# Design review: a minibinder for a Methyloceanibacter DUF5333 protein

The target is a DUF5333 domain-containing protein from Methyloceanibacter.

Target sequence: MRLEARHFGLWGLLVAGAGLMGTQADAAISLAVALKNYYAEYEIVQQCARRSQLTVEDVETAGTAMAAIEKYYFGRDDGLNKAHLKNQAIADKNYSFKILERSGESGFRPYCQMSLNELLRKATEVGTPASTQ

Starting binder sequence: SEEEEEKAIEQFEKLLEDILDAVEELEEEVEEEEDDSEEGEEKKKEEKANYKQQGLNIGQKLFGGQVNPENPKAKEIMERFKKKLQ

This is the structural model for those sequences.
């Protein structure tokens, strides 16, 4: 099996599947990679709003969520390079949106909604009293 | 319902096919860029790799959100998609 002890299945998460295990996987993945991935979700939300797949209110909600997420990650490592991580995320999602625009598919909206939902989920997770110290 | 899940799987499969086609077209456009220098060729390779990676990321997100990821047919469709992007 890919489980642990013997191997640390990189996806020992396969056994967890829970949001709590997702949090542990974030800790196993570098904080920089995790934060970059949330900047990528935020970039998706902004791009989706420009394309009328999400609303301006959705962007505002995502911005509040992203601020809470940022506070959480910088609270763990204040040496994280915000500008660098944002630039990497923006570059990645420019490729994504070129693909989506070329595909011409209505699947665009579910993609957008999932990014917003992931930001909201993470912000709720880090916004508990234990994470706001 | 069973009809709704079946419809979602058909839409998912079509979307993944459209994503594959889009990635292929964008890779062709990158290859047609006029810069044939060694630096230009390395940049083309990197850009094509970026399109492949982001195509995969889109498919993985849709797989987790648009269809039941436990559905065997959806899993089969996703595995074919992954192989075509390698």
């Amino acid at each position: 099996m890919r489980l642990e002890a013997r191997h640390f299945g990189l996806w020992g998460l396969l056994v967890a599947g829970a949001g709590l295990m997702g949090t542990q996987a974030d800790a196993a993945i570098s904080l920089a990679v995790a934060l970059k991935n949330y900047y990528a979700e935020y970039e998706i939300v902004q791009q989706c709003a420009r394309r009328s797949q999400l609303t301006v209110e959705d962007v505002e909600t995502a911005g509040t969520a992203m601020a809470a997420i940022e506070k959480y990650y910088f609270g763990r490592d204040d040496g994280l390079n915000k500008a660098h991580l944002k630039n990497q995320a923006i570059a990645d999602k420019n490729y994504s949106f070129k693909i989506l625009e070329r595909s011409g598919e209505s699947g665009f909206r579910p993609y957008c909604q999932m990014s917003l939902n992931e930001l909201l989920r993470k912000a709720t997770e880090v916004g508990t009293p234990a994470s706001t110290q | 319902s069973e009809e709704e899940e079946e419809k979602a799987i058909e839409q998912f499969e079509k979307l993944l096919e459209d994503i594959l086609d889009a990635v292929e077209e964008l890779e062709e456009e990158v290859e047609e860029e006029e810069d044939d220098s060694e630096e230009g060729e390395e940049k083309k390779k990197e850009e094509k790799a970026n399109y492949k990676q982001q195509g995969l990321n889109i498919g993985q997100k849709l797989f987790g959100g648009q269809v039941n990821p436990e559905n065997p047919k959806a899993k089969e469709i996703m595995e074919r998609f992954k192989k075509k992007l390698q």

Every structure and binding effect described here is computed, not measured.

## The two ends of the binding face

Step 1. Were the binder to take on Leu26→Gln and Tyr51→Phe, predicted binding would weaken. Phe51 retains the tyrosine's contacts, but Gln26 reaches only target Arg102, whereas leucine also lies against Lys98 and Ile99. Lost nonpolar packing is a plausible cause, though the missing tyrosine hydroxyl may matter too. The starting design stays.

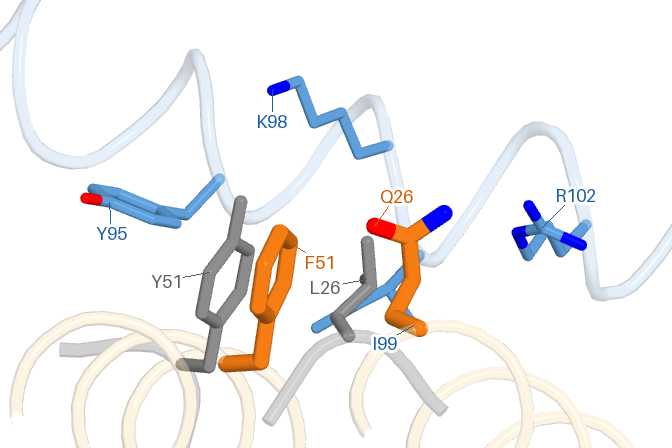
Tyr51→Phe and Leu26→Gln, with old side chains gray, new ones orange, and target Tyr95, Lys98, Ile99 and Arg102 blue. Throughout, dashed lines are the polar contacts of just the one model drawn; the description keeps to bonds found in a majority of the models.

Step 2. With Leu15→Glu and Gly65→Ala, predicted affinity goes up, and both substitutions are carried forward. Glu15 touches target Ser106 as well as Gly107, a polar setting that may suit it better than leucine. Ala65, a better helix former than glycine, rests on target Met114, previously only grazed. Binder Asn57 also gains a hydrogen bond to target Lys93. Neither substitution can be credited alone.

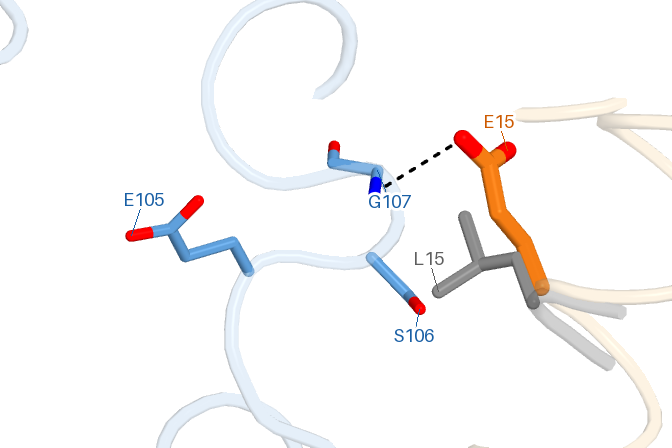
Leu15→Glu beside target Glu105, Ser106 and Gly107.

Step 3. The modelled interaction made by the Gly64→Leu and Gln66→Met variant loses much of its strength against the best design so far. Beforehand, Gly64 skims target Met114 and Gln66 rests on target Pro110. The variant cannot be placed reliably, so its contacts offer no explanation.

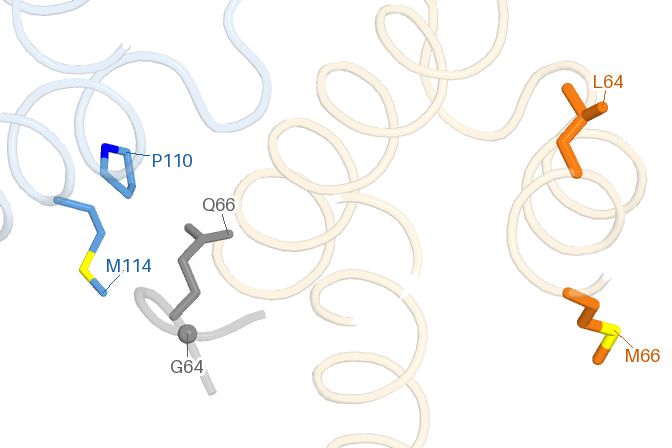
Gln66→Met and Gly64→Leu, overlaid on the earlier pose, near target Pro110 and Met114.

## Along the target helix from Asp92 to Ser103

Step 4. Making Tyr51→Trp and Gln54→Ser would bring a large predicted loss of binding. Trp51 keeps the same neighbours. Gln54 spans target Asp92, Tyr95 and Ser96 and hydrogen-bonds to Lys93 and Ser96, but serine reaches only Tyr95. Binder Asn57 loses its hydrogen bond too. Serine may be too short, although tryptophan's bulk could contribute.

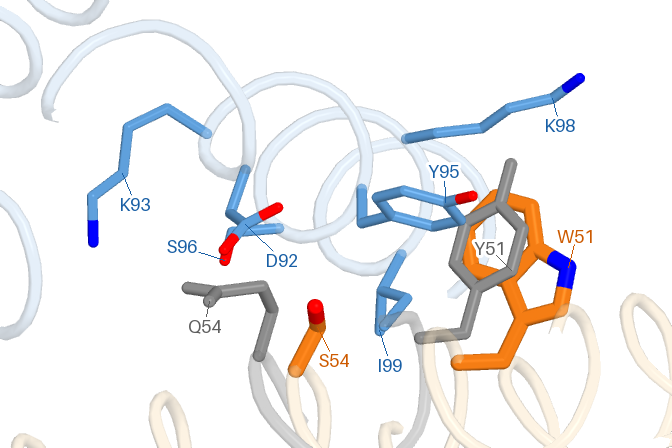
Gln54→Ser and Tyr51→Trp with target Asp92, Lys93, Tyr95, Ser96, Lys98 and Ile99.

Step 5. For Asp18→Asn, Glu47→Asp and Gly64→Leu, computed affinity is sharply down. In the best design so far, Asp18 touches target Ser103 and hydrogen-bonds to Ser106, while the other two positions make only glancing contact. No dependable pose emerges for the variant. Leu64 recurs from step 3, making it a suspect.

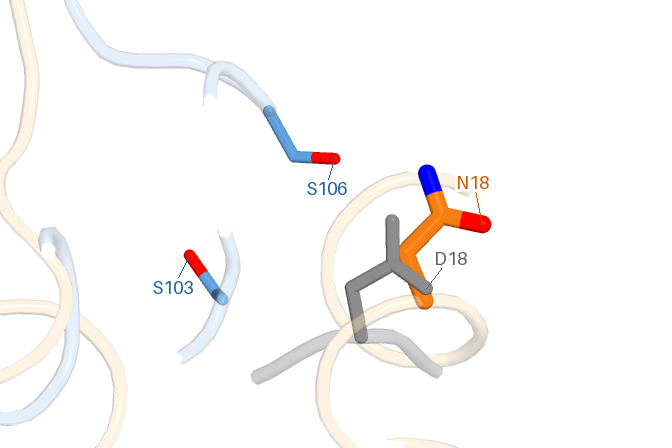
Asp18→Asn, overlaid on the earlier pose, near target Ser103 and Ser106.

Step 6. The Ala22→Ser and Gln66→Met variant makes a far weaker predicted interaction than the best design so far. Ala22 nestles among target Ile99, Arg102 and Ser103, where a hydroxyl might be costly to bury. The variant's placement is too uncertain to confirm this or to clear Met66.

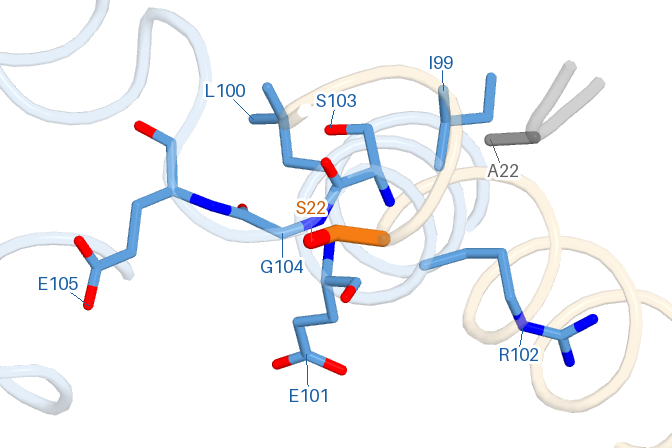
Ala22→Ser, overlaid on the earlier pose, beside target Ile99 through Glu105.

Step 7. Were the binder to adopt Glu47→Ile, Tyr51→Met and Leu62→Ser, modelled binding would fall steeply. Ile47 gains firmer contact with target Tyr95, but Met51 keeps only that ring, giving up target Lys98 and Ile99. Ser62 loses leucine's hold on target Gly107 and Tyr111, and binder Asn50 and Gln54 also shed contacts. Thinner packing along the binder's second helix probably outweighs the gain.

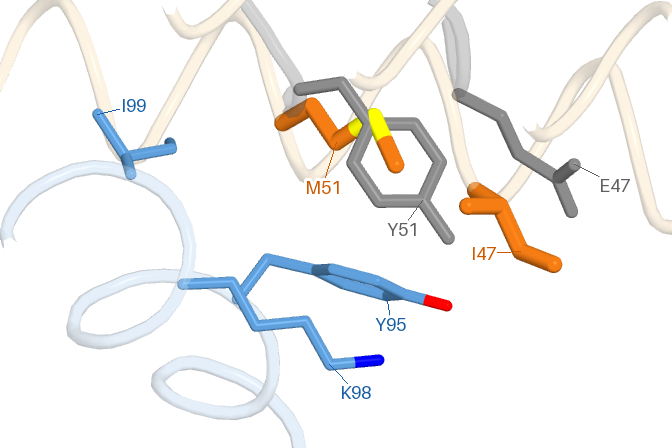
Tyr51→Met and Glu47→Ile with target Tyr95, Lys98 and Ile99.

## The binder's first helix and its neighbours

Step 8. With Glu15→Ala, Ala22→His and Val23→Ala, expected affinity drops a long way. The binder sits differently: His22 meets target Tyr95 in place of Ile99, Arg102 and Ser103. Ala23 loses valine's contact with target Ile99, and Ala15 leaves target Ser106 and Gly107. Histidine may not fit alanine's space, though it is not tested alone.

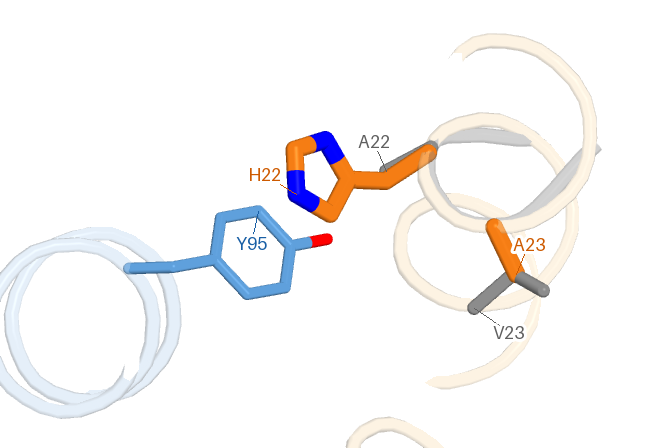
Ala22→His and Val23→Ala near target Tyr95, with the old binder overlaid on the new pose.

Step 9. The computed interaction of the Glu15→Asp, Ile19→Phe and Glu25→Pro variant is much weaker than that of the best design so far. The pose changes again. Phe19 leans on target Ser103, Asp15 has no lasting partner, and the salt bridge from Glu25 to target Arg102 disappears. Proline could distort the helix, and the large ring could displace it.

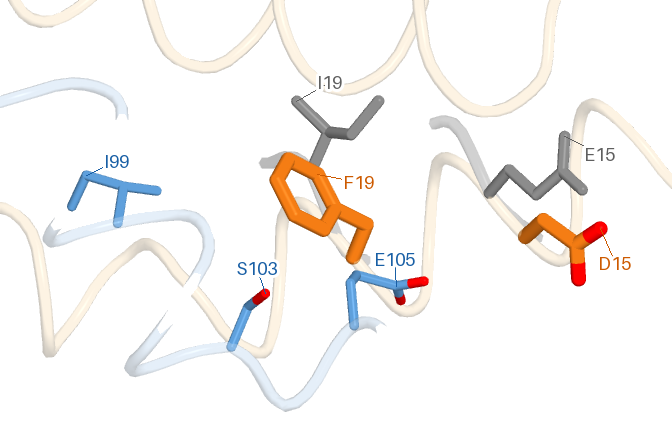
Ile19→Phe and Glu15→Asp near target Ile99, Ser103 and Glu105, with the old binder overlaid on the new pose.

Step 10. Introducing Glu25→Gln and Gln54→Met would leave predicted binding about the same, so neither is kept. Gln25 replaces the salt bridge to target Arg102 with a hydrogen bond. Met54 loses glutamine's hydrogen bonds yet still covers target Asp92, Tyr95 and Ser96. Set beside Ser54, this suggests that reach and packing matter more here than hydrogen bonding.

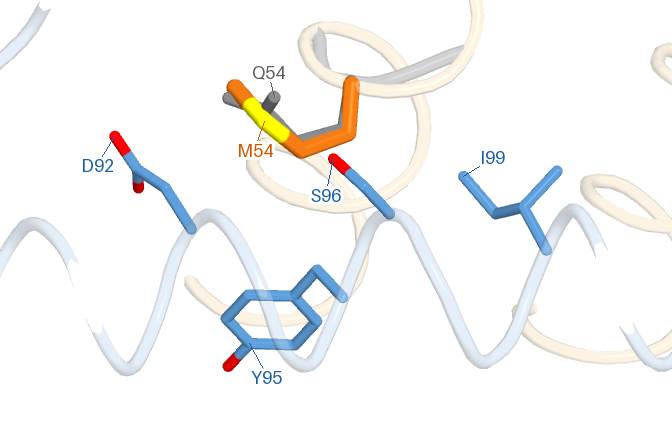
Gln54→Met near target Asp92, Tyr95 and Ser96, with the old binder overlaid on the new pose.

Step 11. For Asp18→Asn, Ile19→Val and Gln66→Met, predicted affinity is up, and all three are carried forward. Asn18 hydrogen-bonds to the backbone of target Ser103, replacing aspartate's bond to Ser106, while Val19 and Met66 keep their predecessors' contacts. Binder Glu15 now hydrogen-bonds to target Ser106, and binder Lys61 adds contact with target Ser115 and a salt bridge to Glu118, although the bonds to target Lys93 vanish.

The gain belongs to the trio. Since Asn18 and Met66 are tolerated here, Leu64 and Ser22 become the likelier causes of the losses in steps 3, 5 and 6.

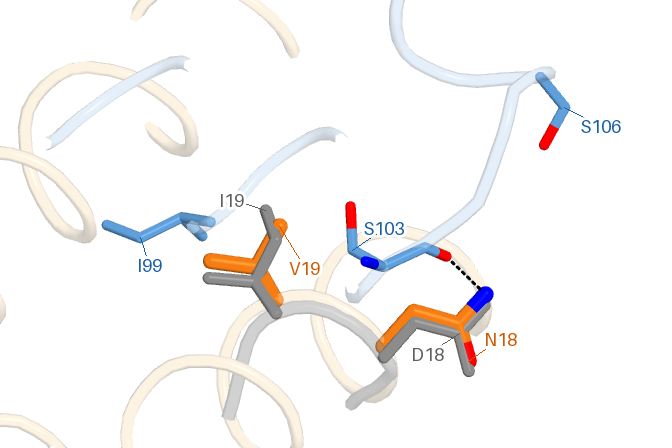
Asp18→Asn and Ile19→Val with target Ile99, Ser103 and Ser106.

Step 12. The modelled interaction made by the Val19→Thr, Lys43→Glu and Asn71→Asp variant roughly keeps the strength of the best design so far, which stays. Thr19, similar in shape to valine, still just brushes target Ile99 and Ser103. The other two positions have no stable target contact before or after, which probably explains why their new charges matter little.

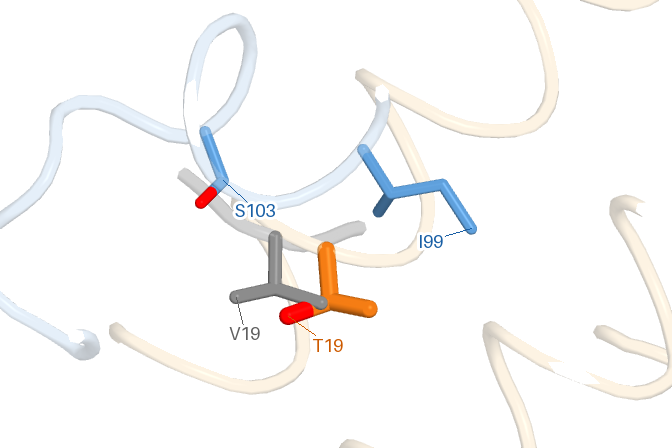
Val19→Thr beside target Ile99 and Ser103.

## The nonpolar centre and its charged rim

Step 13. Were the binder to take on Tyr51→Leu, Ile58→Val and Lys61→Arg, the result would be a large predicted loss. Leu51 no longer reaches target Lys98, nor Val58 target Ile99. Arg61 keeps the salt bridge to target Glu41, loses the one to Glu118 and approaches the like charge of Lys93. Reduced packing and poorer charge pairing may both contribute.

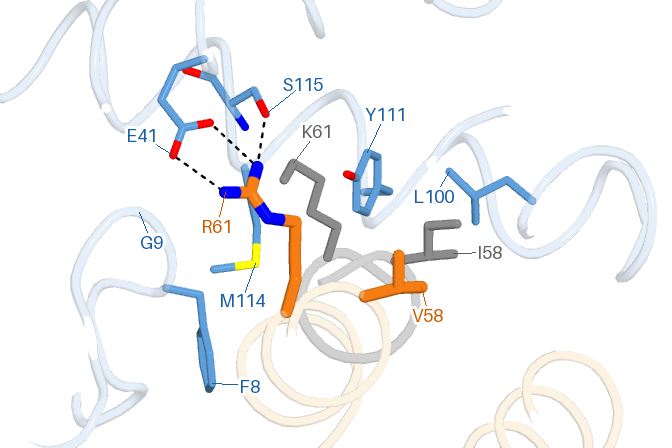
Lys61→Arg and Ile58→Val with target Glu41, Leu100, Tyr111, Met114 and Ser115.

Step 14. With Ala22→Tyr and Gln54→Lys, computed affinity falls sharply. Tyr22 hydrogen-bonds to the backbone of target Arg102 but leaves Ile99, and Lys54 forms a salt bridge to target Asp92 but leaves Ser96. The pose shifts, and binder Glu15 and Asn18 lose their hydrogen bonds. The new polar links apparently cannot pay for the disturbed fit.

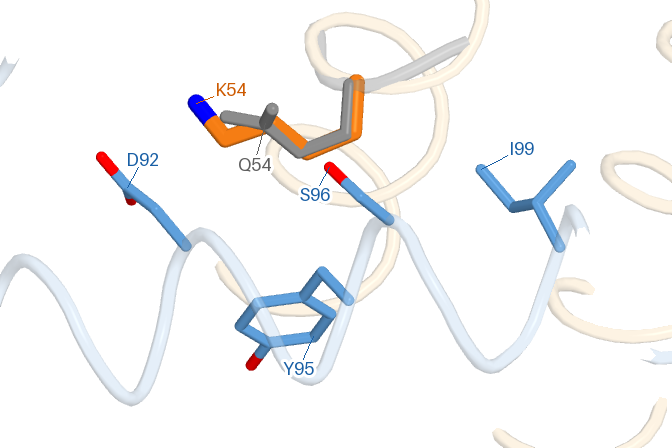
Gln54→Lys near target Asp92, Tyr95 and Ser96, with the old binder overlaid on the new pose.

Step 15. The predicted interaction of the Glu15→Asp and Leu62→Pro variant loses strength against the best design so far. The shorter Asp15 gives up target Ser106 and sits near the like charge of Glu105. Pro62 retains target Tyr111 but not Pro110, and neighbouring binder Lys61 loses packing. Charge repulsion and a strained helix are both plausible causes.

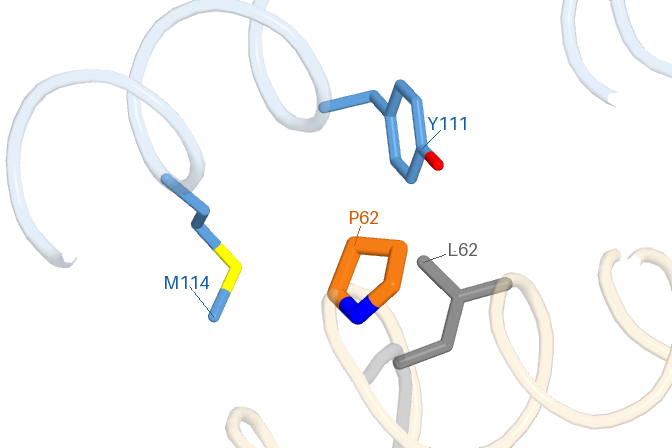
Leu62→Pro near target Tyr111 and Met114, with the old binder overlaid on the new pose.

Step 16. Adopting Tyr51→Arg and Ile58→Glu would greatly weaken modelled binding. Ile58 ordinarily sits among target Ser96, Ile99, Leu100 and Tyr111, with Tyr51 covering target Tyr95, Lys98 and Ile99. Burying charges on this largely nonpolar surface is probably expensive, but the variant yields no trustworthy pose to check.

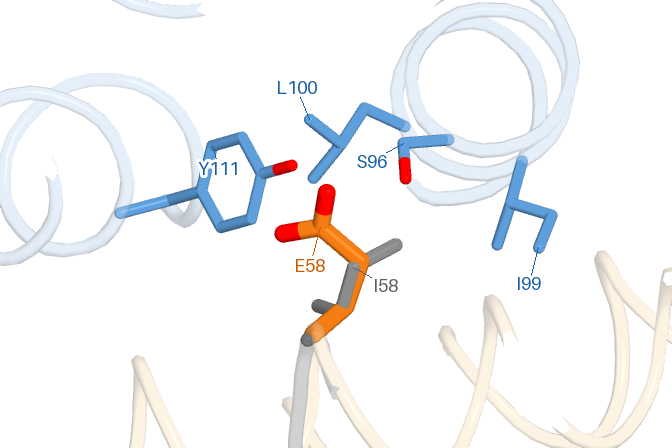
Ile58→Glu, overlaid on the earlier pose, among target Ser96, Ile99, Leu100 and Tyr111.

Step 17. For Ala22→Glu and Lys61→Arg, expected affinity is far lower. Glu22 gains a salt bridge to target Arg102 at the expense of contact with Ile99 and Ser103. Arg61 again bridges to target Glu41 but not Glu118, and binder Leu62 and Met66 come off target Pro110. Either substitution could be responsible.

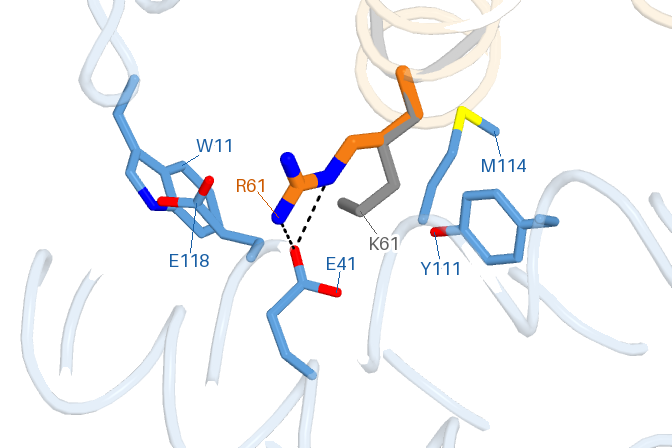
Lys61→Arg near target Glu41, Tyr111, Met114 and Glu118, with the old binder overlaid on the new pose.

Step 18. The Ala22→Val and Lys61→Glu variant makes a much weaker computed interaction than the best design so far. Val22 holds target Ile99 and Arg102 but loses Ser103. Glu61 forfeits both salt bridges and touches only target Tyr111. An acid probably suits the space between target Glu41 and Glu118 poorly, though valine's extra bulk may share the blame.

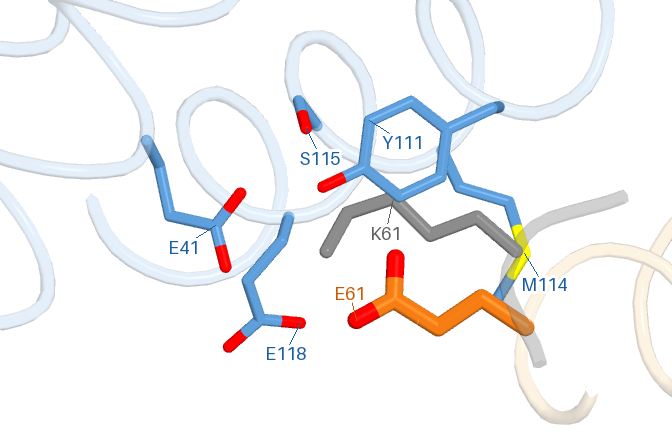
Lys61→Glu with target Glu41, Tyr111, Met114, Ser115 and Glu118.

## The whole interface

The best design overall comes from step 11 and is predicted to bind far better than the start, with a confidently modelled interface. It carries Leu15→Glu, Asp18→Asn, Ile19→Val, Gly65→Ala and Gln66→Met.

Final binder sequence: SEEEEEKAIEQFEKELENVLDAVEELEEEVEEEEDDSEEGEEKKKEEKANYKQQGLNIGQKLFGAMVNPENPKAKEIMERFKKKLQ

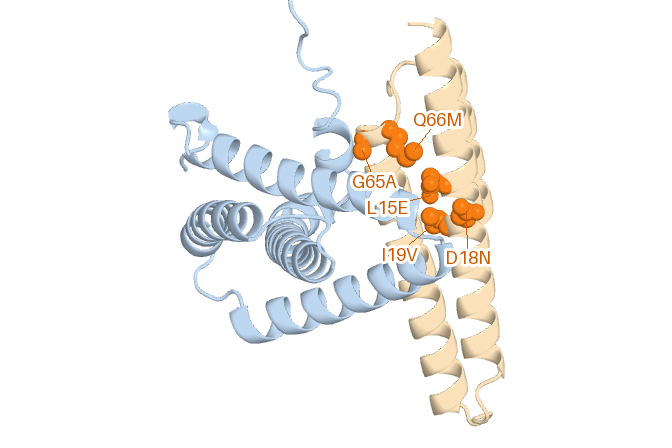
The final complex, with the target pale blue, the binder pale orange and side chains that differ from the start as orange spheres.

The predictions favor close nonpolar packing around target Ile99, supplied by binder Ala22, Val23, Leu26, Tyr51 and Ile58. Binder Leu62, Ala65 and Met66 extend it over target Pro110, Tyr111 and Met114. Binder position 54 appears to want a long, uncharged side chain, glutamine or methionine, across target Asp92, Tyr95 and Ser96.

At the rim, they favor binder Lys61 between target Glu41 and Glu118, acidic or hydrogen-bonding partners for target Arg102, and binder Glu15 and Asn18 bonding to target Ser106 and Ser103.

Because substitutions always come in groups, the cautions are inferences. Every variant that replaces binder Ala22, Tyr51, Ile58, Leu62 or Lys61 is predicted to bind more weakly. The predictions also argue against leucine at binder position 64, proline within the contacting helices, charge in the nonpolar centre, and new salt bridges that cost existing packing.